Q: What chemical problem does this site pose for an antibody?

A: The target, a DUF2508 family protein from Eubacteriales, offers a mostly helical surface where greasy side chains mingle with arginines and glutamines. A binder must cover the former without stranding the latter. All structures and outcomes here come from computation, not experiment.

Q: The target sequence is: MRVFSFPFGKKKVPSPLELRQAQLLEDLTETRRQLAAARCLFQQASDQDLVAASVYEINALQARYSYLLHQAKLHEVRRSAWAAS

The starting antibody Fv is: VH: DVQLQESGPSLVKPSQTLSLTCSVTGDSVTNYAWSWIRKFPGNRLEYMGYVTQGGNTIYNPSLKSRISITRDTSKNQYYLDLNSVTTEDTATYYCANTEKGYWGQGTLVTVSA VL: DIVLTQSPATLSVTPGNSVSLSCRASQSIEDDLHWYQQKSHESPRLLIKAADELESGIPSRFSGSGSGTDFTLSINSVETEDFGMYFCQQSFTLYITFGGGTKLEIK

Structure prediction before any mutation:
Amino acid sequence: MRVFSFPFGKKKVPSPLELRQAQLLEDLTETRRQLAAARCLFQQASDQDLVAASVYEINALQARYSYLLHQAKLHEVRRSAWAAS
Amino acid sequence: DVQLQESGPSLVKPSQTLSLTCSVTGDSVTNYAWSWIRKFPGNRLEYMGYVTQGGNTIYNPSLKSRISITRDTSKNQYYLDLNSVTTEDTATYYCANTEKGYWGQGTLVTVSA
Amino acid sequence: DIVLTQSPATLSVTPGNSVSLSCRASQSIEDDLHWYQQKSHESPRLLIKAADELESGIPSRFSGSGSGTDFTLSINSVETEDFGMYFCQQSFTLYITFGGGTKLEIK
């Protein structure tokens, strides 16, 4: 099994912590996109049942966004601890 | 080139219904959400409610039992009815589209015996 | 309900100096925070949308920053026409709310 170093002049492979940060940012971005779409449906819909459904969707996506923000803050603390070592 | 103009009485007696009209020119009242907002003496703003593009309404919970917002697409107008007013409803009333930043000039409504 | 707390209530400034106005939300509202100016006897005027997006026709001396709960409106080199009330507004929830306002006055 080869365990040798990467070629000279190449960028470092992202660490597991850097990959996790990228995933969290991507998830946050996607959740914001879904919120924008759900808010658009709420504004345009005339059917009361569809409006009610969009309200539930907005609430769920807001909770998911709050969860992801909390995870991102916890991850930044862990990243900072690693970098300080 | 979008203009909003409030119209209605400037004086309303306590316990009566305050009724205002917003006339919209340069855009359709069926585009976007259209709002009623008021400014109290002392410079406090209150978002009263809005009618959505689809024709549904959302009201400030503190006003929910007293407020009605409707629209008339043929006249390109939307309306505010605020029931059972008291002197605490004295304010300058604005019609607005806050997403686009469109506001009327405002109309002062005084509630007094 | 989302409460928006603006500080200070009154800010005195000499024209030419720079100022920052604060708006704090009672919970995260992402970047769904908007800034308005209202001069005496005028309707509110939208300055900044979505925390940092300057509206067309608004002077570049105005800028916005922040996300989540803490937001700032900055005015670089205040001019005499800038005096008046400043309000923040959130549209994160279906129940839109305003802050209590900051009065910007001449020192």

How are residues labelled?

A: H: and L: mark the heavy and light chains, each numbered sequentially. Target residues have no prefix.

Q: The first variant is H:Q53S, in CDR-H2. What happens?

A: The starting design has no reliable placement on the target, so H:Gln53 has no known partners. The variant is a poorer predicted binder. Its placement is also uncertain, so contacts cannot explain why.

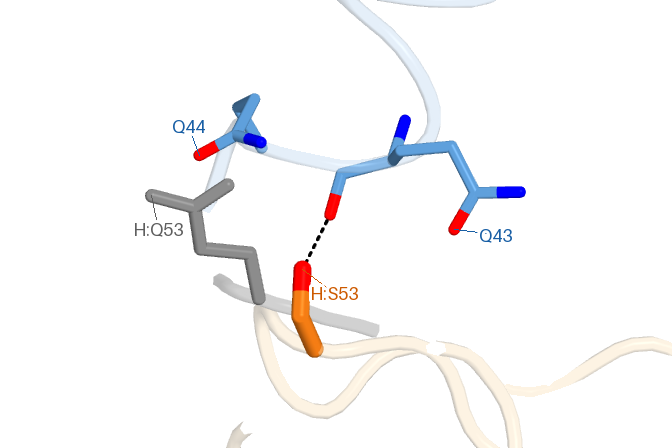
H:Q53S near Gln43 and Gln44, with the old side chain gray, the new one orange and target residues blue. These views use one predicted model apiece and draw its polar contacts as dashes; the text goes by what most predictions agree on, which may be fewer bonds.

Q: And L:E30V, in CDR-L1 of the same starting design?

A: The glutamate's partners are likewise unknown. This variant is predicted to bind better and becomes the running best. It takes a definite position, with L:Val30 against Tyr65, whose ring probably suits a nonpolar neighbor more than a carboxylate.

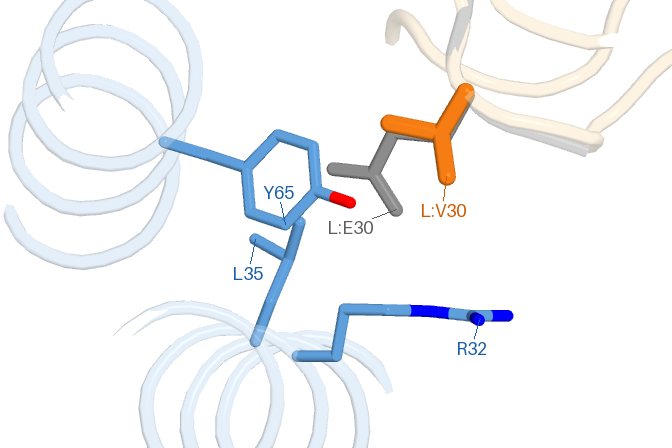
L:E30V with Arg32, Leu35 and Tyr65.

Q: What about H:G54L/L:F92L/L:T93N?

A: H:Gly54 hydrogen-bonds to Gln43, backbone to backbone. In CDR-L3, L:Phe92 rests on Gln62 and bonds through its backbone to Arg39 and Gln62, while L:Thr93 grazes Gln62. The variant is far inferior by the score. No dependable complex emerges, and no single substitution can be blamed.

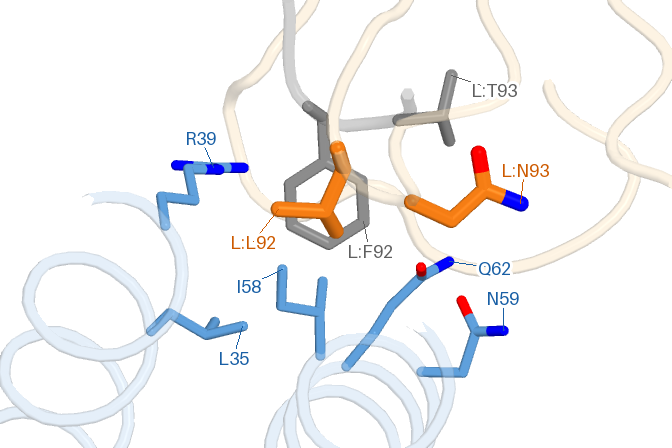
L:F92L/L:T93N with Leu35, Arg39 and Gln62.

Q: How does H:Y50F/H:Q53F/L:T93I fare?

A: H:Tyr50 brushes Phe42 and Gln43, and L:Thr93 brushes Gln62. H:Gln53 lies against Gln44 and shares a backbone hydrogen bond with Gln43. Predicted binding is much worse, and the placement becomes uncertain. Each substitution removes a polar group, but which matters is unresolved.

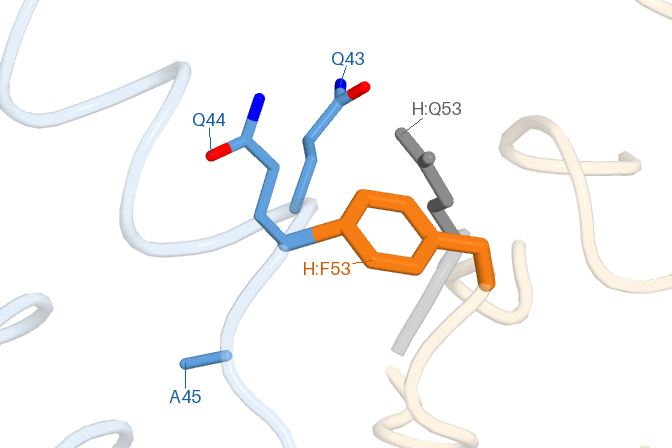
H:Q53F with Gln43, Gln44 and Ala45.

Q: What does L:I96Y do?

A: L:Ile96 has no consistent partner on the target. The variant is a better predicted binder and is carried forward. The tyrosine just reaches Gln43, which explains little; it may also support the neighboring loops.

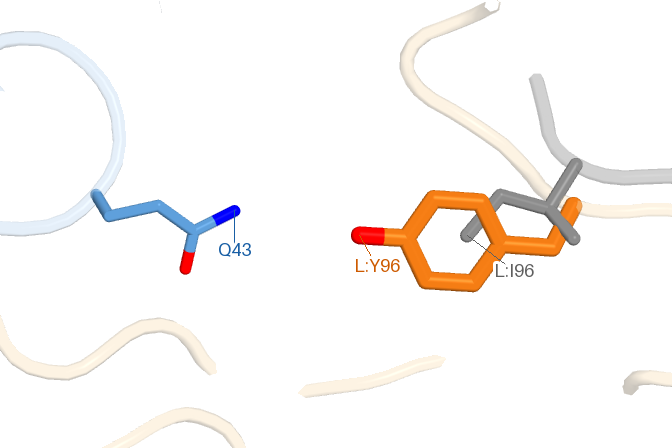
L:I96Y beside Gln43.

Q: And H:G54D/L:F92L/L:L94I?

A: H:Gly54 bonds to Gln43, L:Phe92 to Arg39 and Gln62, and L:Leu94 nestles against Phe42 and Val55. This variant is predicted to bind far worse and cannot be placed reliably. Like the earlier combination containing L:F92L, it replaces both the glycine and the ring, so either could be responsible.

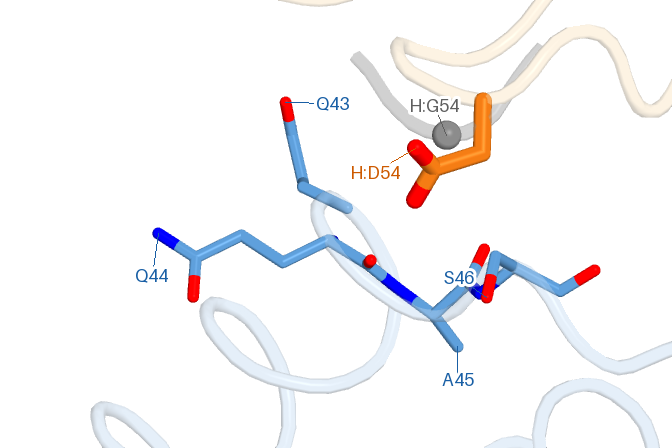
H:G54D with Gln43, Gln44, Ala45 and Ser46.

Q: What follows from H:Y50V alone?

A: The tyrosine only skims Phe42 and Gln43. The variant is inferior by the score. Valine makes no lasting contact, probably being too short, so even a lightly touching ring may contribute.

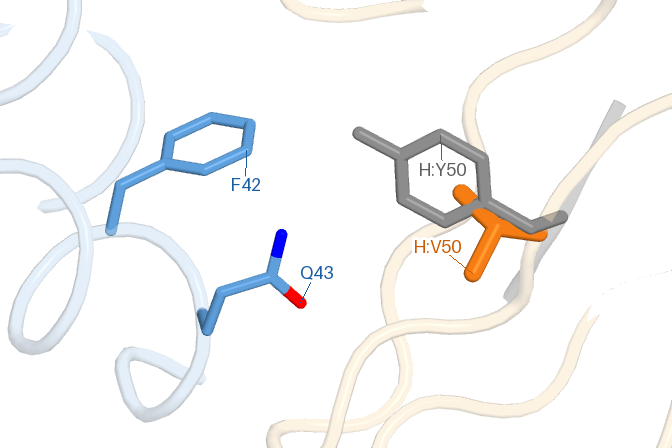
H:Y50V with Phe42 and Gln43.

Q: How about H:G54S/H:N56M/L:Y96S?

A: H:Gly54 bonds to Gln43, and L:Tyr96 grazes it. H:Asn56 hydrogen-bonds to Gln48 and the backbone of Ala45. The result is a much poorer predicted binder with no trustworthy placement. Methionine cannot reproduce the asparagine's bonds, though the other substitutions may matter as much.

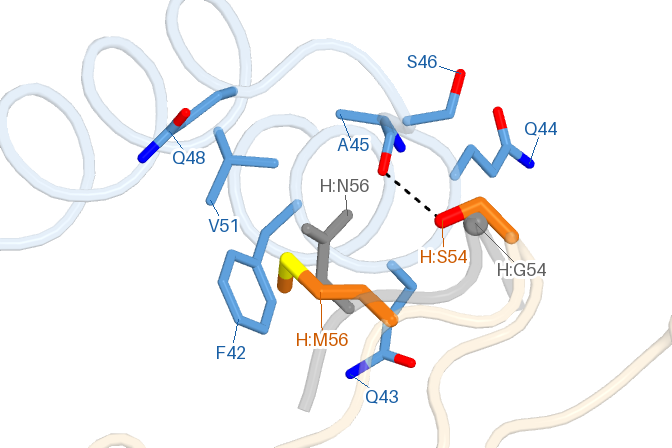
H:G54S/H:N56M with Gln43, Ala45 and Gln48.

Q: And H:Y50G/H:N56R/L:L94G?

A: H:Tyr50 and L:Leu94 both meet Phe42, and H:Asn56 bonds to Ala45 and Gln48. By the score this variant is far inferior, and its position is unresolved. The glycines plausibly uncover Phe42 and loosen the loops, but the arginine's effect cannot be separated.

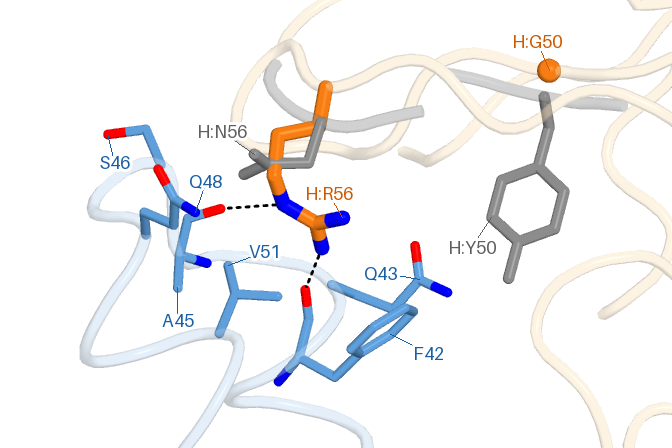
H:N56R/H:Y50G with Phe42, Gln43, Ala45 and Gln48.

Q: What comes of H:N56H/L:V30W/L:F92W?

A: H:Asn56 bonds to Ala45 and Gln48, L:Val30 touches Tyr65, and L:Phe92 engages Arg39 and Gln62. The variant is predicted to bind far better and becomes the running best.

L:Trp30 spreads across Leu28, Thr31, Arg32 and Tyr65. L:Trp92 keeps the backbone bonds and lies against Leu35, Gln62 and Tyr65. H:His56 retains the Ala45 bond and trades Gln48 for contact with Val51. Nearby, L:Ser28 gains a hydrogen bond to Tyr65, and L:Asp32 a salt bridge to Arg32. The broad rings probably bury more helical surface, but the credit belongs to the whole set.

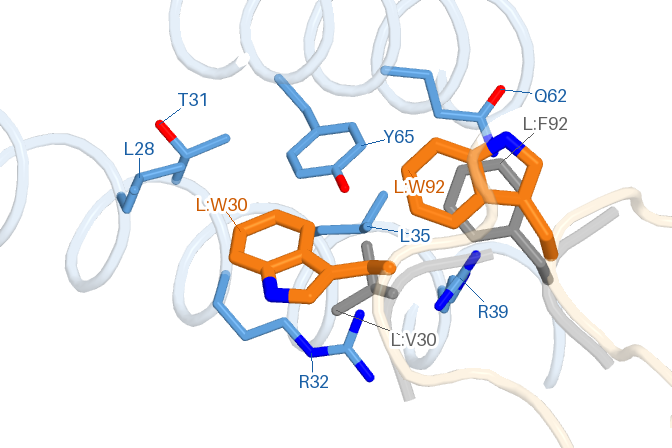
L:F92W/L:V30W with Leu28, Arg32, Leu35, Gln62 and Tyr65.

Q: What does H:G54Q do by itself?

A: The glycine holds its backbone bond to Gln43. This variant is a far poorer predicted binder. The glutamine touches Gln44, Ala45 and Ser46, and L:Leu94 reaches Ile58, but both H:Gln53 and the new residue lack the backbone bond to Gln43. A side chain here probably pushes the backbones out of register.

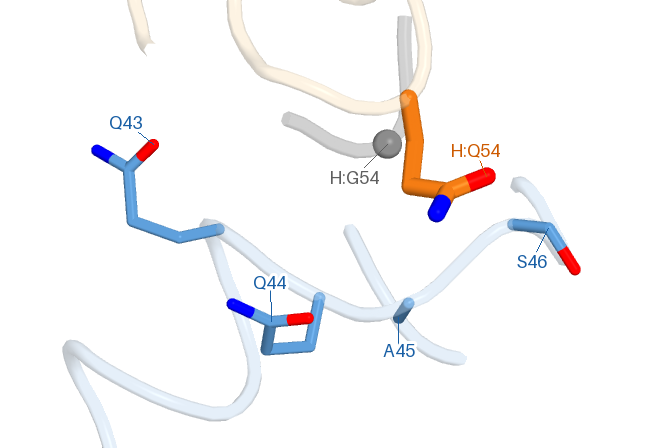
H:G54Q with Gln43, Gln44, Ala45 and Ser46.

Q: And H:G54T, at the same glycine opposite Gln43?

A: Predicted binding is worse. Threonine contacts Gln44, Ala45 and Ser46 and bonds to the Ala45 backbone, which may make the loss milder than with glutamine. The backbone pairing with Gln43 again disappears, suggesting that it needs glycine's small size or flexibility.

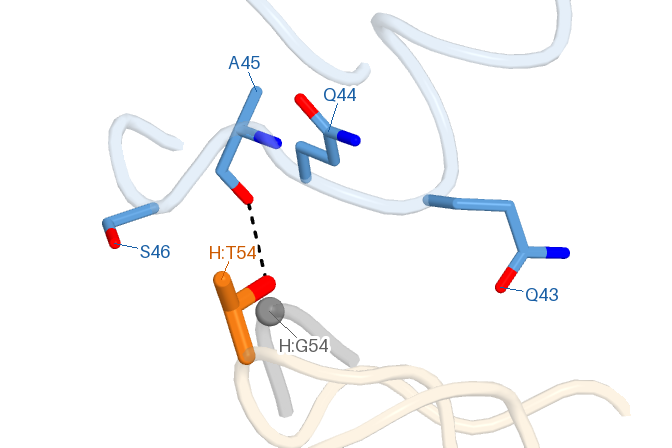
H:G54T with Gln43, Gln44, Ala45 and Ser46.

Q: How does H:H56L/L:W30V/L:S91G compare?

A: H:His56 engages Ala45 and Val51, L:Trp30 covers the patch from Leu28 to Tyr65, and L:Ser91 grazes Arg39. The variant is far inferior by the score. Leucine touches Phe42 and loses the Ala45 bond, valine reaches only Tyr65 and Ser66, and glycine still grazes Arg39. L:Ser28 and L:Trp92 let go of Tyr65, and L:Asp32 of Arg32. The large ring may have organized those neighbors, though this variant does not isolate it.

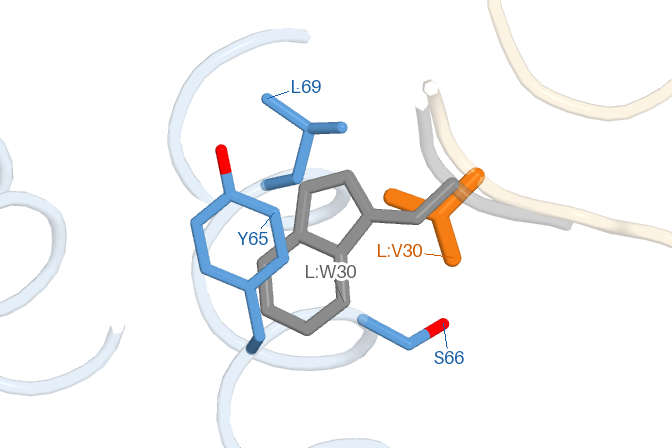
L:W30V with Tyr65, Ser66 and Leu69, the old binder overlaid on the new pose.

Q: What about H:T52H?

A: H:Thr52 sits against Phe42 and Gln43. The variant is predicted to bind much worse, with no reliable arrangement. A bulkier side chain probably does not fit beside the paired backbones.

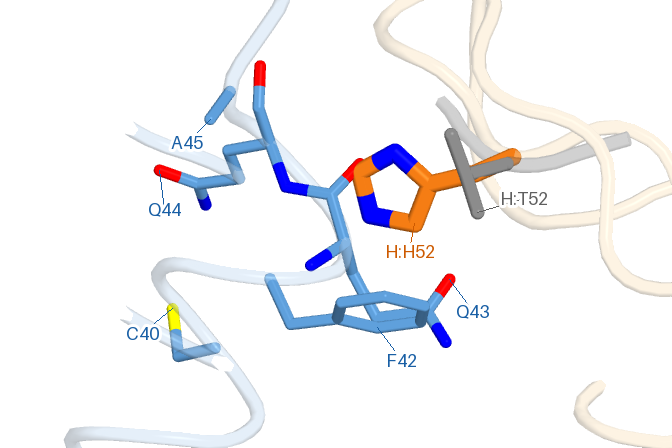
H:T52H with Phe42, Gln43 and Gln44, the variant overlaid on the earlier pose.

Q: And L:L94F?

A: The leucine contacts Phe42 and Val55. Predicted binding is about the same, so the running best stands. Phenylalanine keeps those partners and adds Ile58, suggesting that this greasy patch accepts a ring without rewarding it.

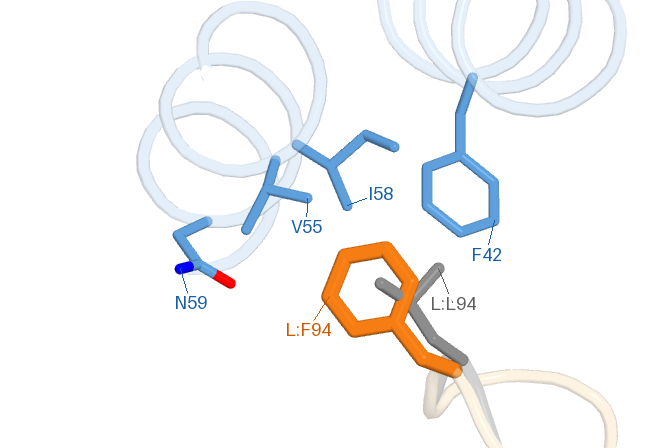
L:L94F with Phe42, Val55 and Ile58.

Q: What happens with H:T52Q/H:G54S/L:D32Y?

A: H:Thr52 touches Phe42 and Gln43, H:Gly54 bonds to Gln43, and L:Asp32 forms salt bridges with Arg32 and Arg39. The variant is a much poorer predicted binder. H:Gln52 bonds to the Phe42 backbone, H:Ser54 shifts to Ser46 and Gln48, and L:Tyr32 merely leans on Arg39. Other new contacts appear, but they evidently do not offset losing the aspartate's salt bridges, the Gln43 pairing and the bond from H:His56 to Ala45.

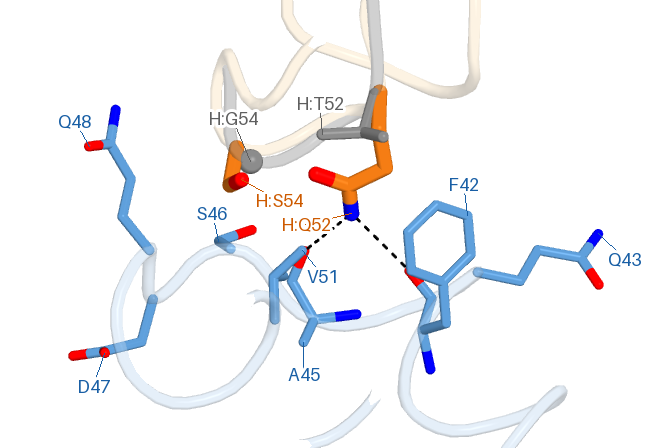
H:G54S/H:T52Q with Phe42, Gln43, Ser46 and Gln48, the old binder overlaid on the new pose.

Q: Which design is best overall?

A: The one carrying H:N56H/L:E30W/L:F92W/L:I96Y. It is predicted to bind far better than the start, with a confidently modelled interface.

Its sequence is: VH: DVQLQESGPSLVKPSQTLSLTCSVTGDSVTNYAWSWIRKFPGNRLEYMGYVTQGGHTIYNPSLKSRISITRDTSKNQYYLDLNSVTTEDTATYYCANTEKGYWGQGTLVTVSA VL: DIVLTQSPATLSVTPGNSVSLSCRASQSIWDDLHWYQQKSHESPRLLIKAADELESGIPSRFSGSGSGTDFTLSINSVETEDFGMYFCQQSWTLYYTFGGGTKLEIK

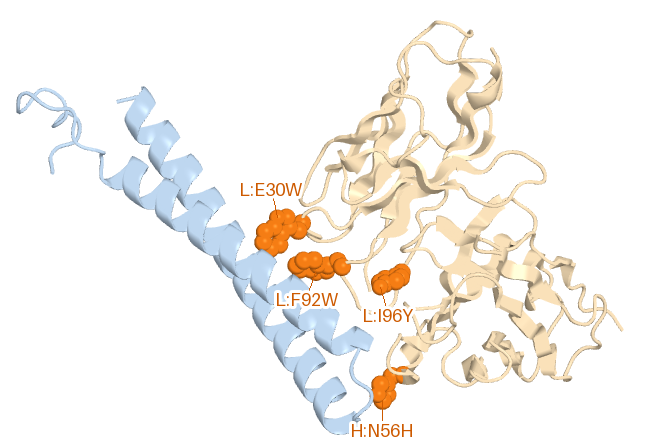
The final complex, with the target pale blue, the binder pale orange and side chains differing from the start as orange spheres.

Q: What does this target want from a binder?

A: The predictions favor broad aromatics, L:Trp30 and L:Trp92, over the surface around Leu35 and Tyr65, with L:Asp31 and L:Asp32 countering Arg32 and the latter also Arg39. Phe42 suits nonpolar neighbors such as H:Ile58 and leucine or phenylalanine at L:94. In CDR-H2, they favor compact H:Thr52, backbone pairing of H:Gln53 and H:Gly54 with Gln43, and a hydrogen-bonding side chain like H:His56 facing Ala45. Tyrosines are preferred at H:50 and L:96 despite their light contact.

They argue against a side chain at H:54, bulk at H:52 and, less certainly, shrinking the tryptophans or removing the charge at L:32. Extra contacts do not appear to repay broken backbone hydrogen bonds.